Antibody Fv design against a ribosome modulation factor-related protein

This site asks a binder to cover aromatic and aliphatic side chains while accommodating the acids, bases and amides among them. It is a mostly helical surface of a ribosome modulation factor-related protein from Gammaproteobacteria. All structures and effects on binding described here come from prediction, not from laboratory tests.

Target sequence: MNIKEIDQPKWSLETLNKAYRKGYLFGLSGESNTHCPYQSEVIAAAWEAGWMDGTTAATDASRQTAIA

Starting Fv: VH: QVQLVQSGAEVKKPGSSVKVSCKASGYSFRRIFISWVRQAPGQGLEYLGIIVAHAGTANYNEKFKGRVTITADKSTSTAYMELSSLRSEDTAVYYCARAIFTVRGPPPGLDVWGQGTMVTVSS VL: DVVMTQSPLSLPVTLGQPASISCRSSQSLLGSEGNNLLYWFQQRPGQSPRRLIYEASNRDSGVPDRFSGSGSGTDFTLKISRVEAEDVGVYYCMQSKESPFTFGQGTKLEIK

Predicted starting complex, target first:
């Protein structure tokens, strides 16, 4: 059953922050952003923000060793 | 030092639109989301919607869907709320309020508020 | 939508005396980690709302310890142990468990 008619699935501020934290861990570990598990646009956006920050953190660590 | 600074008061005719700005300072725009809340004179608080500021992805209270548009400009760290087809019932103070994503610590929830923008809709 | 009901709506209090404000939700605000997704805000006359309490019982930084929050599930209470003149204003509870986020009607605290 397709639920395309529901524009705004219900969510909490807790859910947004948990999505951010999950995305952060994925980015930090080098995983692709194509692994986002969320269908809700706003929750997925929180996850993507976390993924970007986690990727930045992983890149910063690599850059430190490359500059040496 | 976190601040949300909103645009000035506006007087509008019924049927027109208003766009209120909310400039965030002191943060990375990637980790914040901005909620919009209004308060009619002598009345309580009413949630309009929220935006994940960096992505520009908004979610709306269904009561206002079709009339409210929330956007963000990350180059200026500014969120916007536009309300169209204004009615006298839309006369209110409009607030922006932020929450911030955290890797650790307490979850987010409207900890910093703008000063409010009075919008008056009258003939 | 989750309906938030506050009582009383008007609360005259003598300086130095305790005050208690009730907030009831139409559904449980218990989150997936066992925390209550309930907030308390204070709005002093002519000012923006200020967050006092997050997750039912945690005071924000800079909030005096005479403010305390308690409750779980559907029933929540904000208490002020000794009311001071600066506490005058309207107090709102808000749920963040389910969009759209909703507020109680507000409780106007006045010094009598």
């Amino acid at each position: 059953m397709n639920i395309k008619e529901i524009d705004q699935p219900k969510w909490s501020l807790e859910t947004l922050n948990k999505a951010y934290r999950k995305g952060y861990l994925f980015g930090l570990s080098g995983e692709s952003n194509t692994h986002c598990p969320y269908q809700s646009e706003v929750i997925a956006a929180a996850w993507e923000a976390g993924w970007m920050d986690g990727t930045t953190a992983a890149t910063d660590a690599s850059r430190q060793t490359a500059i040496a | 030092q976190v601040q949300l600074v909103q645009s000035g008061a506006e007087v509008k005719k019924p049927g027109s639109s208003v766009k209120v700005s909310c400039k965030a300072s002191g943060y990375s725009f990637r980790r914040i989301f901005i909620s919009w809340v209004r308060q009619a004179p002598g009345q309580g608080l009413e949630y309009l919607g929220i935006i994940v500021a960096h992505a520009g992805t908004a979610n709306y209270n269904e009561k206002f869907k079709g009339r409210v548009t929330i956007t963000a400009d990350k180059s200026t760290s500014t969120a916007y709320m536009e309300l169209s087809s204004l009615r006298s019932e839309d006369t209110a103070v409009y607030y922006c309020a932020r929450a911030i994503f955290t890797v650790r610590g307490p979850p987010p929830g409207l900890d910093v508020w703008g000063q409010g923008t009075m919008v008056t809709v009258s003939s | 939508d989750v309906v938030m009901t506050q009582s009383p709506l008007s609360l005259p209090v003598t300086l130095g005396q305790p005050a208690s404000i009730s907030c009831r939700s139409s559904q449980s605000l218990l989150g997936s980690e066992g925390n209550n997704l309930l907030y308390w805000f204070q709005q002093r006359p002519g000012q923006s709302p200020r967050r006092l309490i997050y997750e039912a019982s945690n005071r924000d930084s800079g909030v005096p310890d005479r403010f305390s929050g308690s409750g779980s599930g559907t029933d929540f209470t904000l208490k002020i142990s000794r009311v001071e003149a600066e506490d005058v204003g309207v107090y709102y509870c808000m749920q963040s468990k389910e969009s759209p986020f909703t507020f109680g009607q507000g409780t106007k605290l006045e010094i009598k």

Numbering is sequential along each chain. Antibody residues are marked heavy or light, and all others belong to the target. At the start, heavy CDR-H1 meets Tyr20, Met52 and Asp53, CDR-H2 lies over Trp11 and the helix around Ala45, and CDR-H3 hydrogen bonds to Asn17 and Arg21. The light chain covers the stretch from Lys10 to Lys18. Each mutant is made from, and compared with, the best design so far, called the incumbent.

1. The mutant combining heavy Arg30Trp, heavy Thr57Arg, heavy Thr102Arg and light Gly31His is predicted to bind less strongly than the starting incumbent. Heavy Arg57 gains a salt bridge to Glu41, but heavy Trp30 gives up the one to Asp53. Heavy Arg102 keeps the backbone hydrogen bonds to Asn17 and Arg21 while losing those of the threonine hydroxyl. These polar losses may outweigh the gain, though no substitution is isolated.

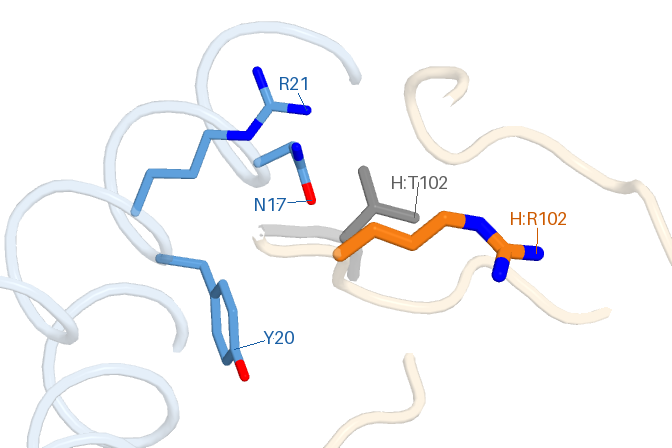
Heavy Thr102Arg beside Asn17, Tyr20 and Arg21, with the old side chain gray, the new one orange and target residues blue. Each close-up shows one of several predicted models, with close polar atoms joined by dashes; a bond that most other predictions lack is treated as absent in the text.

2. Heavy Val52Phe performs better than the incumbent in the prediction. Valine at this CDR-H2 position reaches only Ala45, whereas phenylalanine contacts Trp11, Ala45 and Ala46. The small alanines probably leave room for a ring to lie against the helix, outweighing a lost hydrogen bond from heavy Asn59 to Trp11. The substitution is carried forward.

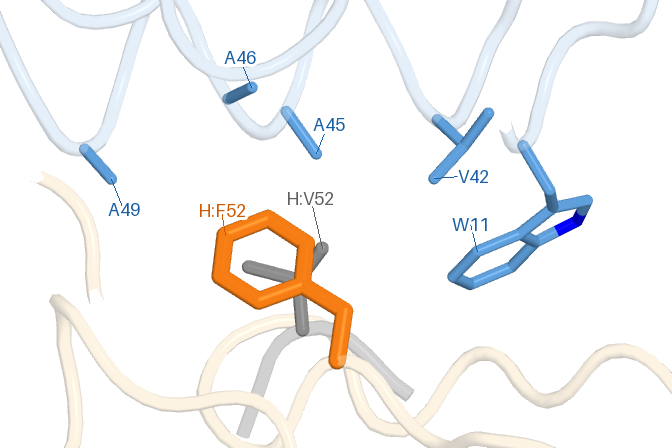
Heavy Val52Phe with target Trp11, Val42, Ala45, Ala46 and Ala49.

3. The modelled effect of heavy Arg30Lys, heavy Phe101Tyr, light Gly31Asp and light Ser96Asp on binding is strongly negative. Heavy Lys30 loses the Asp53 salt bridge and most of the packing on Ala49 and Met52, while heavy Tyr101 keeps the old ring's contacts. Light Asp96 adds hydrogen bonds to the target backbone. Light Asp31 pairs with Lys18 but also approaches Glu14. That repulsion and the losses at heavy 30 are plausible causes.

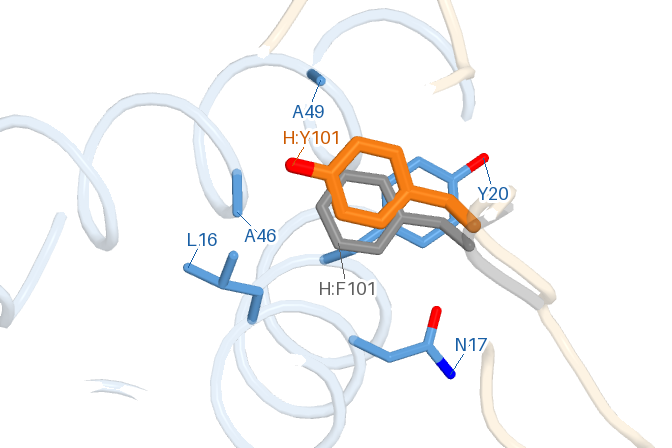
Heavy Phe101Tyr with target Leu16, Asn17, Tyr20 and Ala46.

4. The heavy Arg31Lys mutant is expected to bind about as strongly as the incumbent. Both side chains rest against Tyr20 from CDR-H1, which suggests that either long, basic residue can supply this contact. The arginine stays.

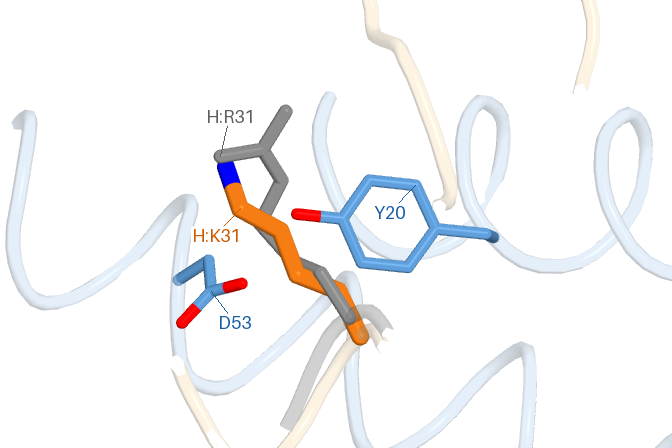
Heavy Arg31Lys with target Tyr20 and Asp53.

5. Light Asn35Tyr with light Lys97Ala is computed to perform on par with the incumbent. The original residues, in CDR-L1 and CDR-L3, only graze Glu14 and Ser12 respectively, and their replacements make no lasting contact. Both positions appear peripheral, and neither substitution is kept.

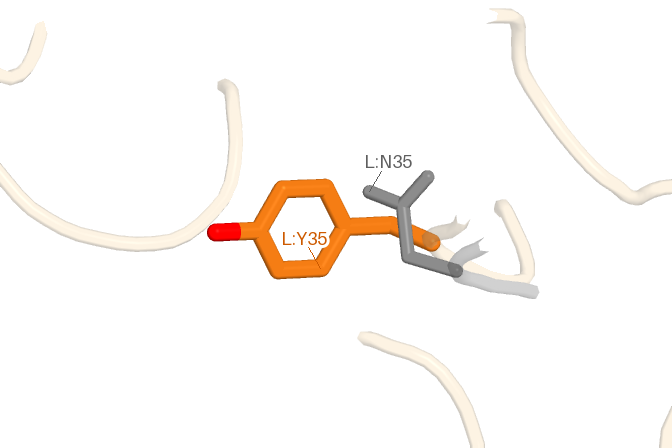
Light Asn35Tyr, with the old binder laid onto the new pose and no target residue near enough to draw.

6. Together, heavy Phe101Ile, heavy Gly105Ile, light Glu33Asp and light Glu98Asp have a large negative effect on predicted binding. Heavy Ile101 retains Asn17 and Tyr20 but no longer reaches Leu16 or Ala46. CDR-H3 also loses two backbone hydrogen bonds, from heavy 105 to Arg21 and from heavy Thr102 to Asn17. Light Asp33 keeps the Lys18 salt bridge but sits near Glu14, and light Asp98 loses contact with Pro9. A disturbed CDR-H3 backbone may account for part of the drop.

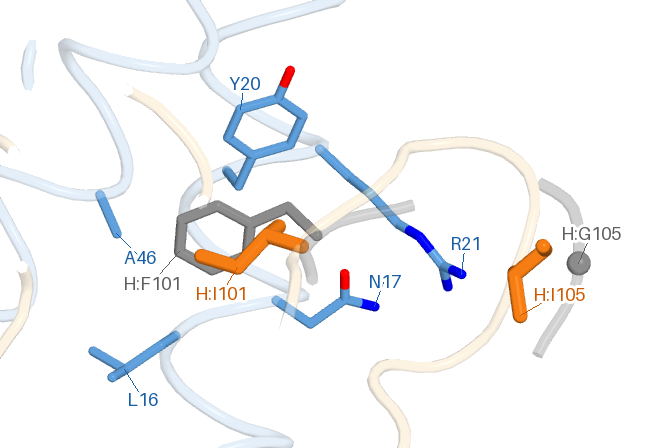
Heavy Phe101Ile and heavy Gly105Ile with target Leu16, Asn17, Tyr20, Arg21 and Ala46.

7. With light Ser96Asp alone, the mutant is predicted to bind about as strongly as the incumbent. This CDR-L3 serine skims Ser12 and Leu13, and the aspartate skims only Leu13, without the hydrogen bonds seen in mutant 3. It is therefore unlikely to explain that mutant's decline by itself. The serine stays.

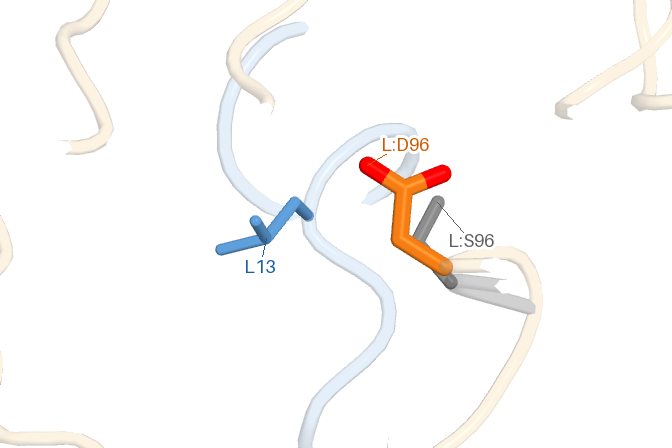
Light Ser96Asp with target Leu13.

8. The combination of heavy Ala99Tyr, heavy Gly105Pro, light Gly31Gln and light Glu98Ile performs far worse than the incumbent in the model. Heavy Tyr99 contacts Leu13 as alanine does, light Gln31 remains marginal near Glu14, and light Ile98 leaves the target. The pose shifts, and Arg21 loses hydrogen bonds to the heavy 105 backbone and the heavy Thr102 side chain. Either the tyrosine's bulk or the proline's rigidity could displace CDR-H3.

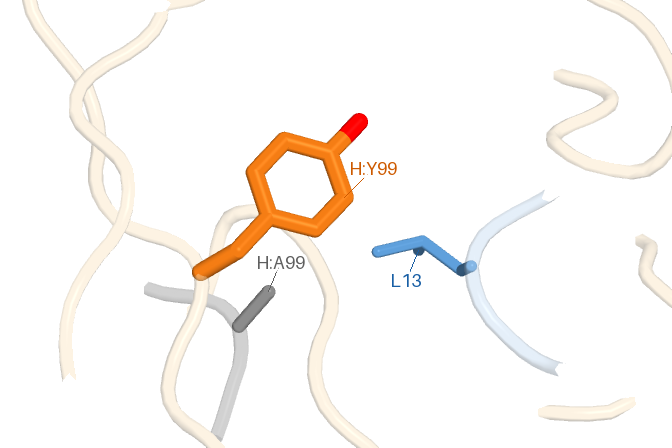
Heavy Ala99Tyr with target Leu13.

9. The computed effect of heavy Thr102Tyr with light Phe101Ile on binding is strongly negative. Light Ile101 preserves the contact with Leu13. Heavy Tyr102, however, only brushes Asn17, Tyr20 and Arg21, and all of the threonine's hydrogen bonds are gone. As in mutant 1, a large residue seems a poor replacement for a small hydroxyl-bearing one here, although the light substitution may contribute.

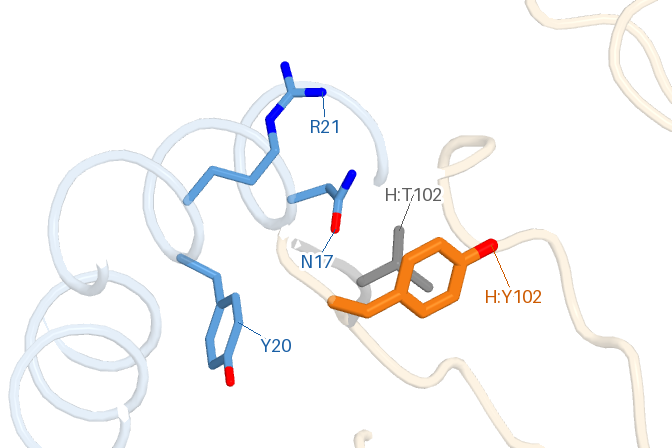
Heavy Thr102Tyr with target Asn17, Tyr20 and Arg21.

10. The mutant carrying heavy His54Tyr and heavy Pro107Ile is predicted to bind more strongly than the incumbent. In CDR-H2, tyrosine keeps the histidine's contact with Met52 and extends to Ala49. In CDR-H3, isoleucine lies against Glu14, where proline has no stable partner. Either addition of packing surface could explain the gain, and both substitutions are carried forward.

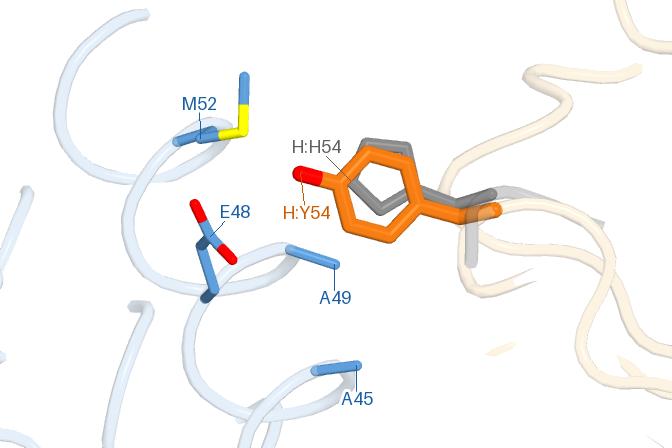
Heavy His54Tyr with target Ala45, Glu48, Ala49 and Met52.

11. Heavy Phe101Val is modelled as performing on par with the incumbent. Valine holds Asn17 and Tyr20 and gives up Leu16 and Ala46, just as isoleucine does in mutant 6. The ring thus appears dispensable, and that earlier decline probably involves the accompanying substitutions. The incumbent is unchanged.

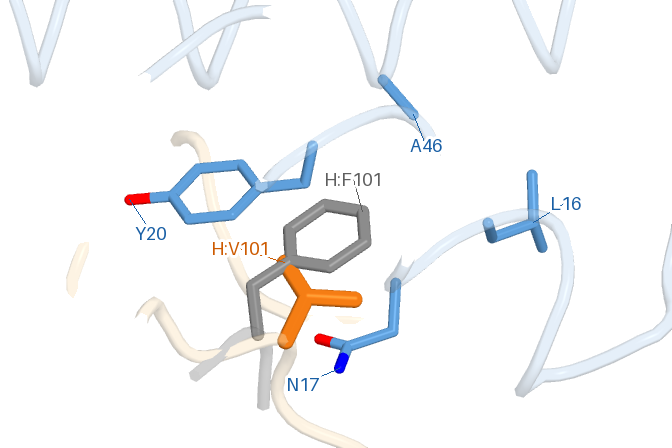
Heavy Phe101Val with target Leu16, Asn17, Tyr20 and Ala46.

12. The expected effect of heavy Gly105Arg on binding is neutral. Arginine preserves the backbone hydrogen bond to Arg21 that the isoleucine and proline mutants lose, while contacts elsewhere show both gains and losses. An unbranched start to the side chain may let the loop keep a shape that β-branching or a proline ring disfavors. The glycine stays.

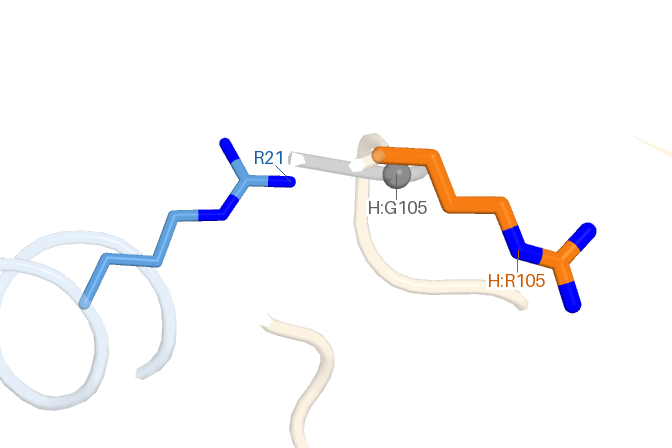
Heavy Gly105Arg with target Arg21.

13. The heavy Arg30Ser mutant is computed to bind less strongly than the incumbent. Serine forfeits both the Asp53 salt bridge and the packing against Ala49 and Met52. Heavy Arg31 pairs with Asp53 instead, apparently without making up the loss. This isolated substitution supports the view that replacing heavy Arg30 also costs mutants 1 and 3.

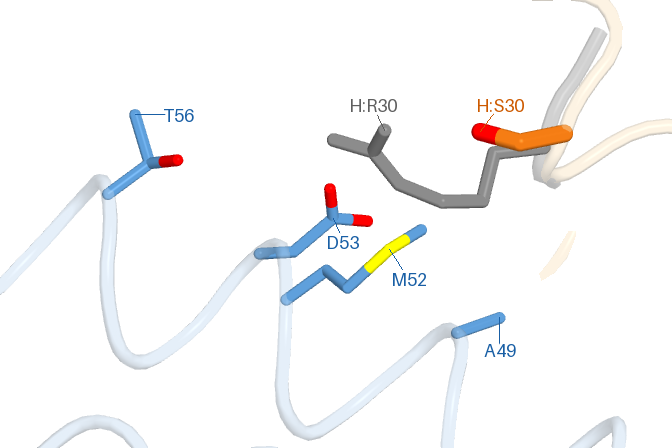
Heavy Arg30Ser with target Ala49, Met52, Asp53 and Thr56.

14. Heavy Asn59Trp, heavy Phe101Trp, heavy Ile107Lys and light Ser32Gly together perform far worse than the incumbent in the prediction. Heavy Trp59 finds no partner beyond the existing Trp11, and heavy Trp101 loses Leu16 and Asn17. Heavy Lys107 leaves Glu14 despite its opposite charge, and light Gly32 lacks the hydroxyl that bonds to the same glutamate. Crowding at heavy 101 and poorer coverage of Glu14 are both possible causes.

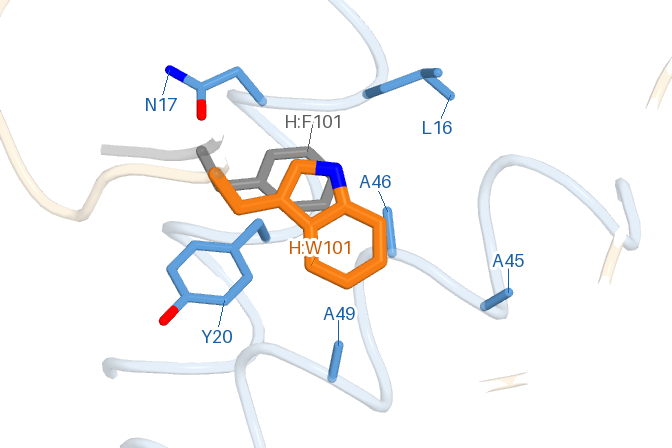
Heavy Phe101Trp with target Leu16, Asn17, Tyr20 and Ala46.

15. The predicted effect of heavy Thr57Ala, heavy Phe101Leu, light Ser99Leu and light Phe101Leu on binding is positive. Light Leu99 settles against Trp11, which serine only grazes, and heavy Leu101 keeps Leu16, Asn17 and Tyr20 while releasing Ala46. Heavy Ala57 retains Val42 but not Trp11, and light Leu101 loosens from Leu13. Elsewhere, heavy Tyr54 gains Ala45 and heavy Ile107 gains Asn17. Better nonpolar fit is a reasonable inference, but no single substitution can be credited. All four are kept.

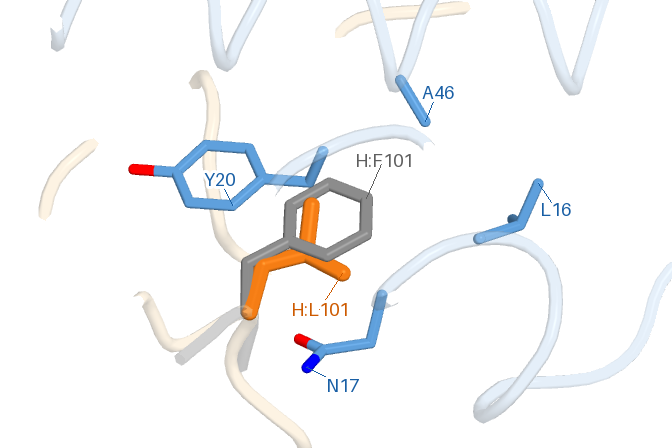
Heavy Phe101Leu with target Leu16, Asn17, Tyr20 and Ala46.

Mutant 15 is the best design overall, with a confidently modelled interface and far better predicted binding than the start. It carries heavy Val52Phe, His54Tyr, Thr57Ala, Phe101Leu and Pro107Ile, together with light Ser99Leu and Phe101Leu.

Final Fv: VH: QVQLVQSGAEVKKPGSSVKVSCKASGYSFRRIFISWVRQAPGQGLEYLGIIFAYAGAANYNEKFKGRVTITADKSTSTAYMELSSLRSEDTAVYYCARAILTVRGPIPGLDVWGQGTMVTVSS VL: DVVMTQSPLSLPVTLGQPASISCRSSQSLLGSEGNNLLYWFQQRPGQSPRRLIYEASNRDSGVPDRFSGSGSGTDFTLKISRVEAEDVGVYYCMQSKELPLTFGQGTKLEIK

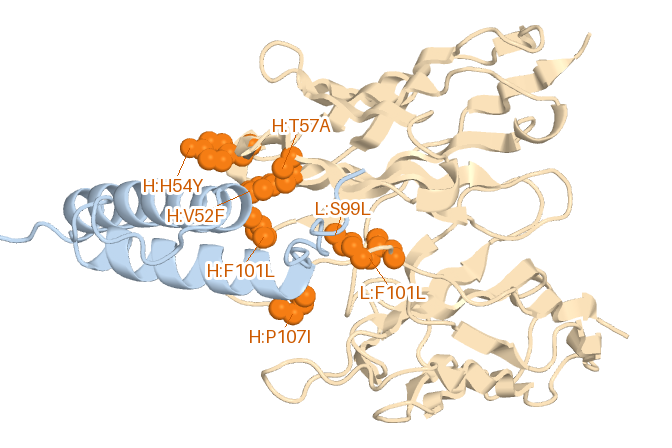
The final complex, with the target pale blue, the binder pale orange and side chains that differ from the start as orange spheres.

The predictions favor added nonpolar packing around a preserved set of polar contacts. The clearest gain comes from phenylalanine at heavy 52, against Ala45 and Ala46. Tyrosine at heavy 54 on the same helix, isoleucine at heavy 107 by Glu14 and Asn17, and leucine at light 99 on Trp11 are favored as parts of combinations. Heavy 101 accepts valine or leucine in place of a ring. On the polar side, the models favor arginine at heavy 30 for Asp53 and, on less direct evidence, threonine at heavy 102 and a heavy 105 backbone free to bond with Arg21. They argue against replacing heavy Arg30, and more tentatively against bulky residues at heavy 99 or 102, isoleucine or proline at heavy 105, and acidic side chains brought close to the Glu14 carboxylate.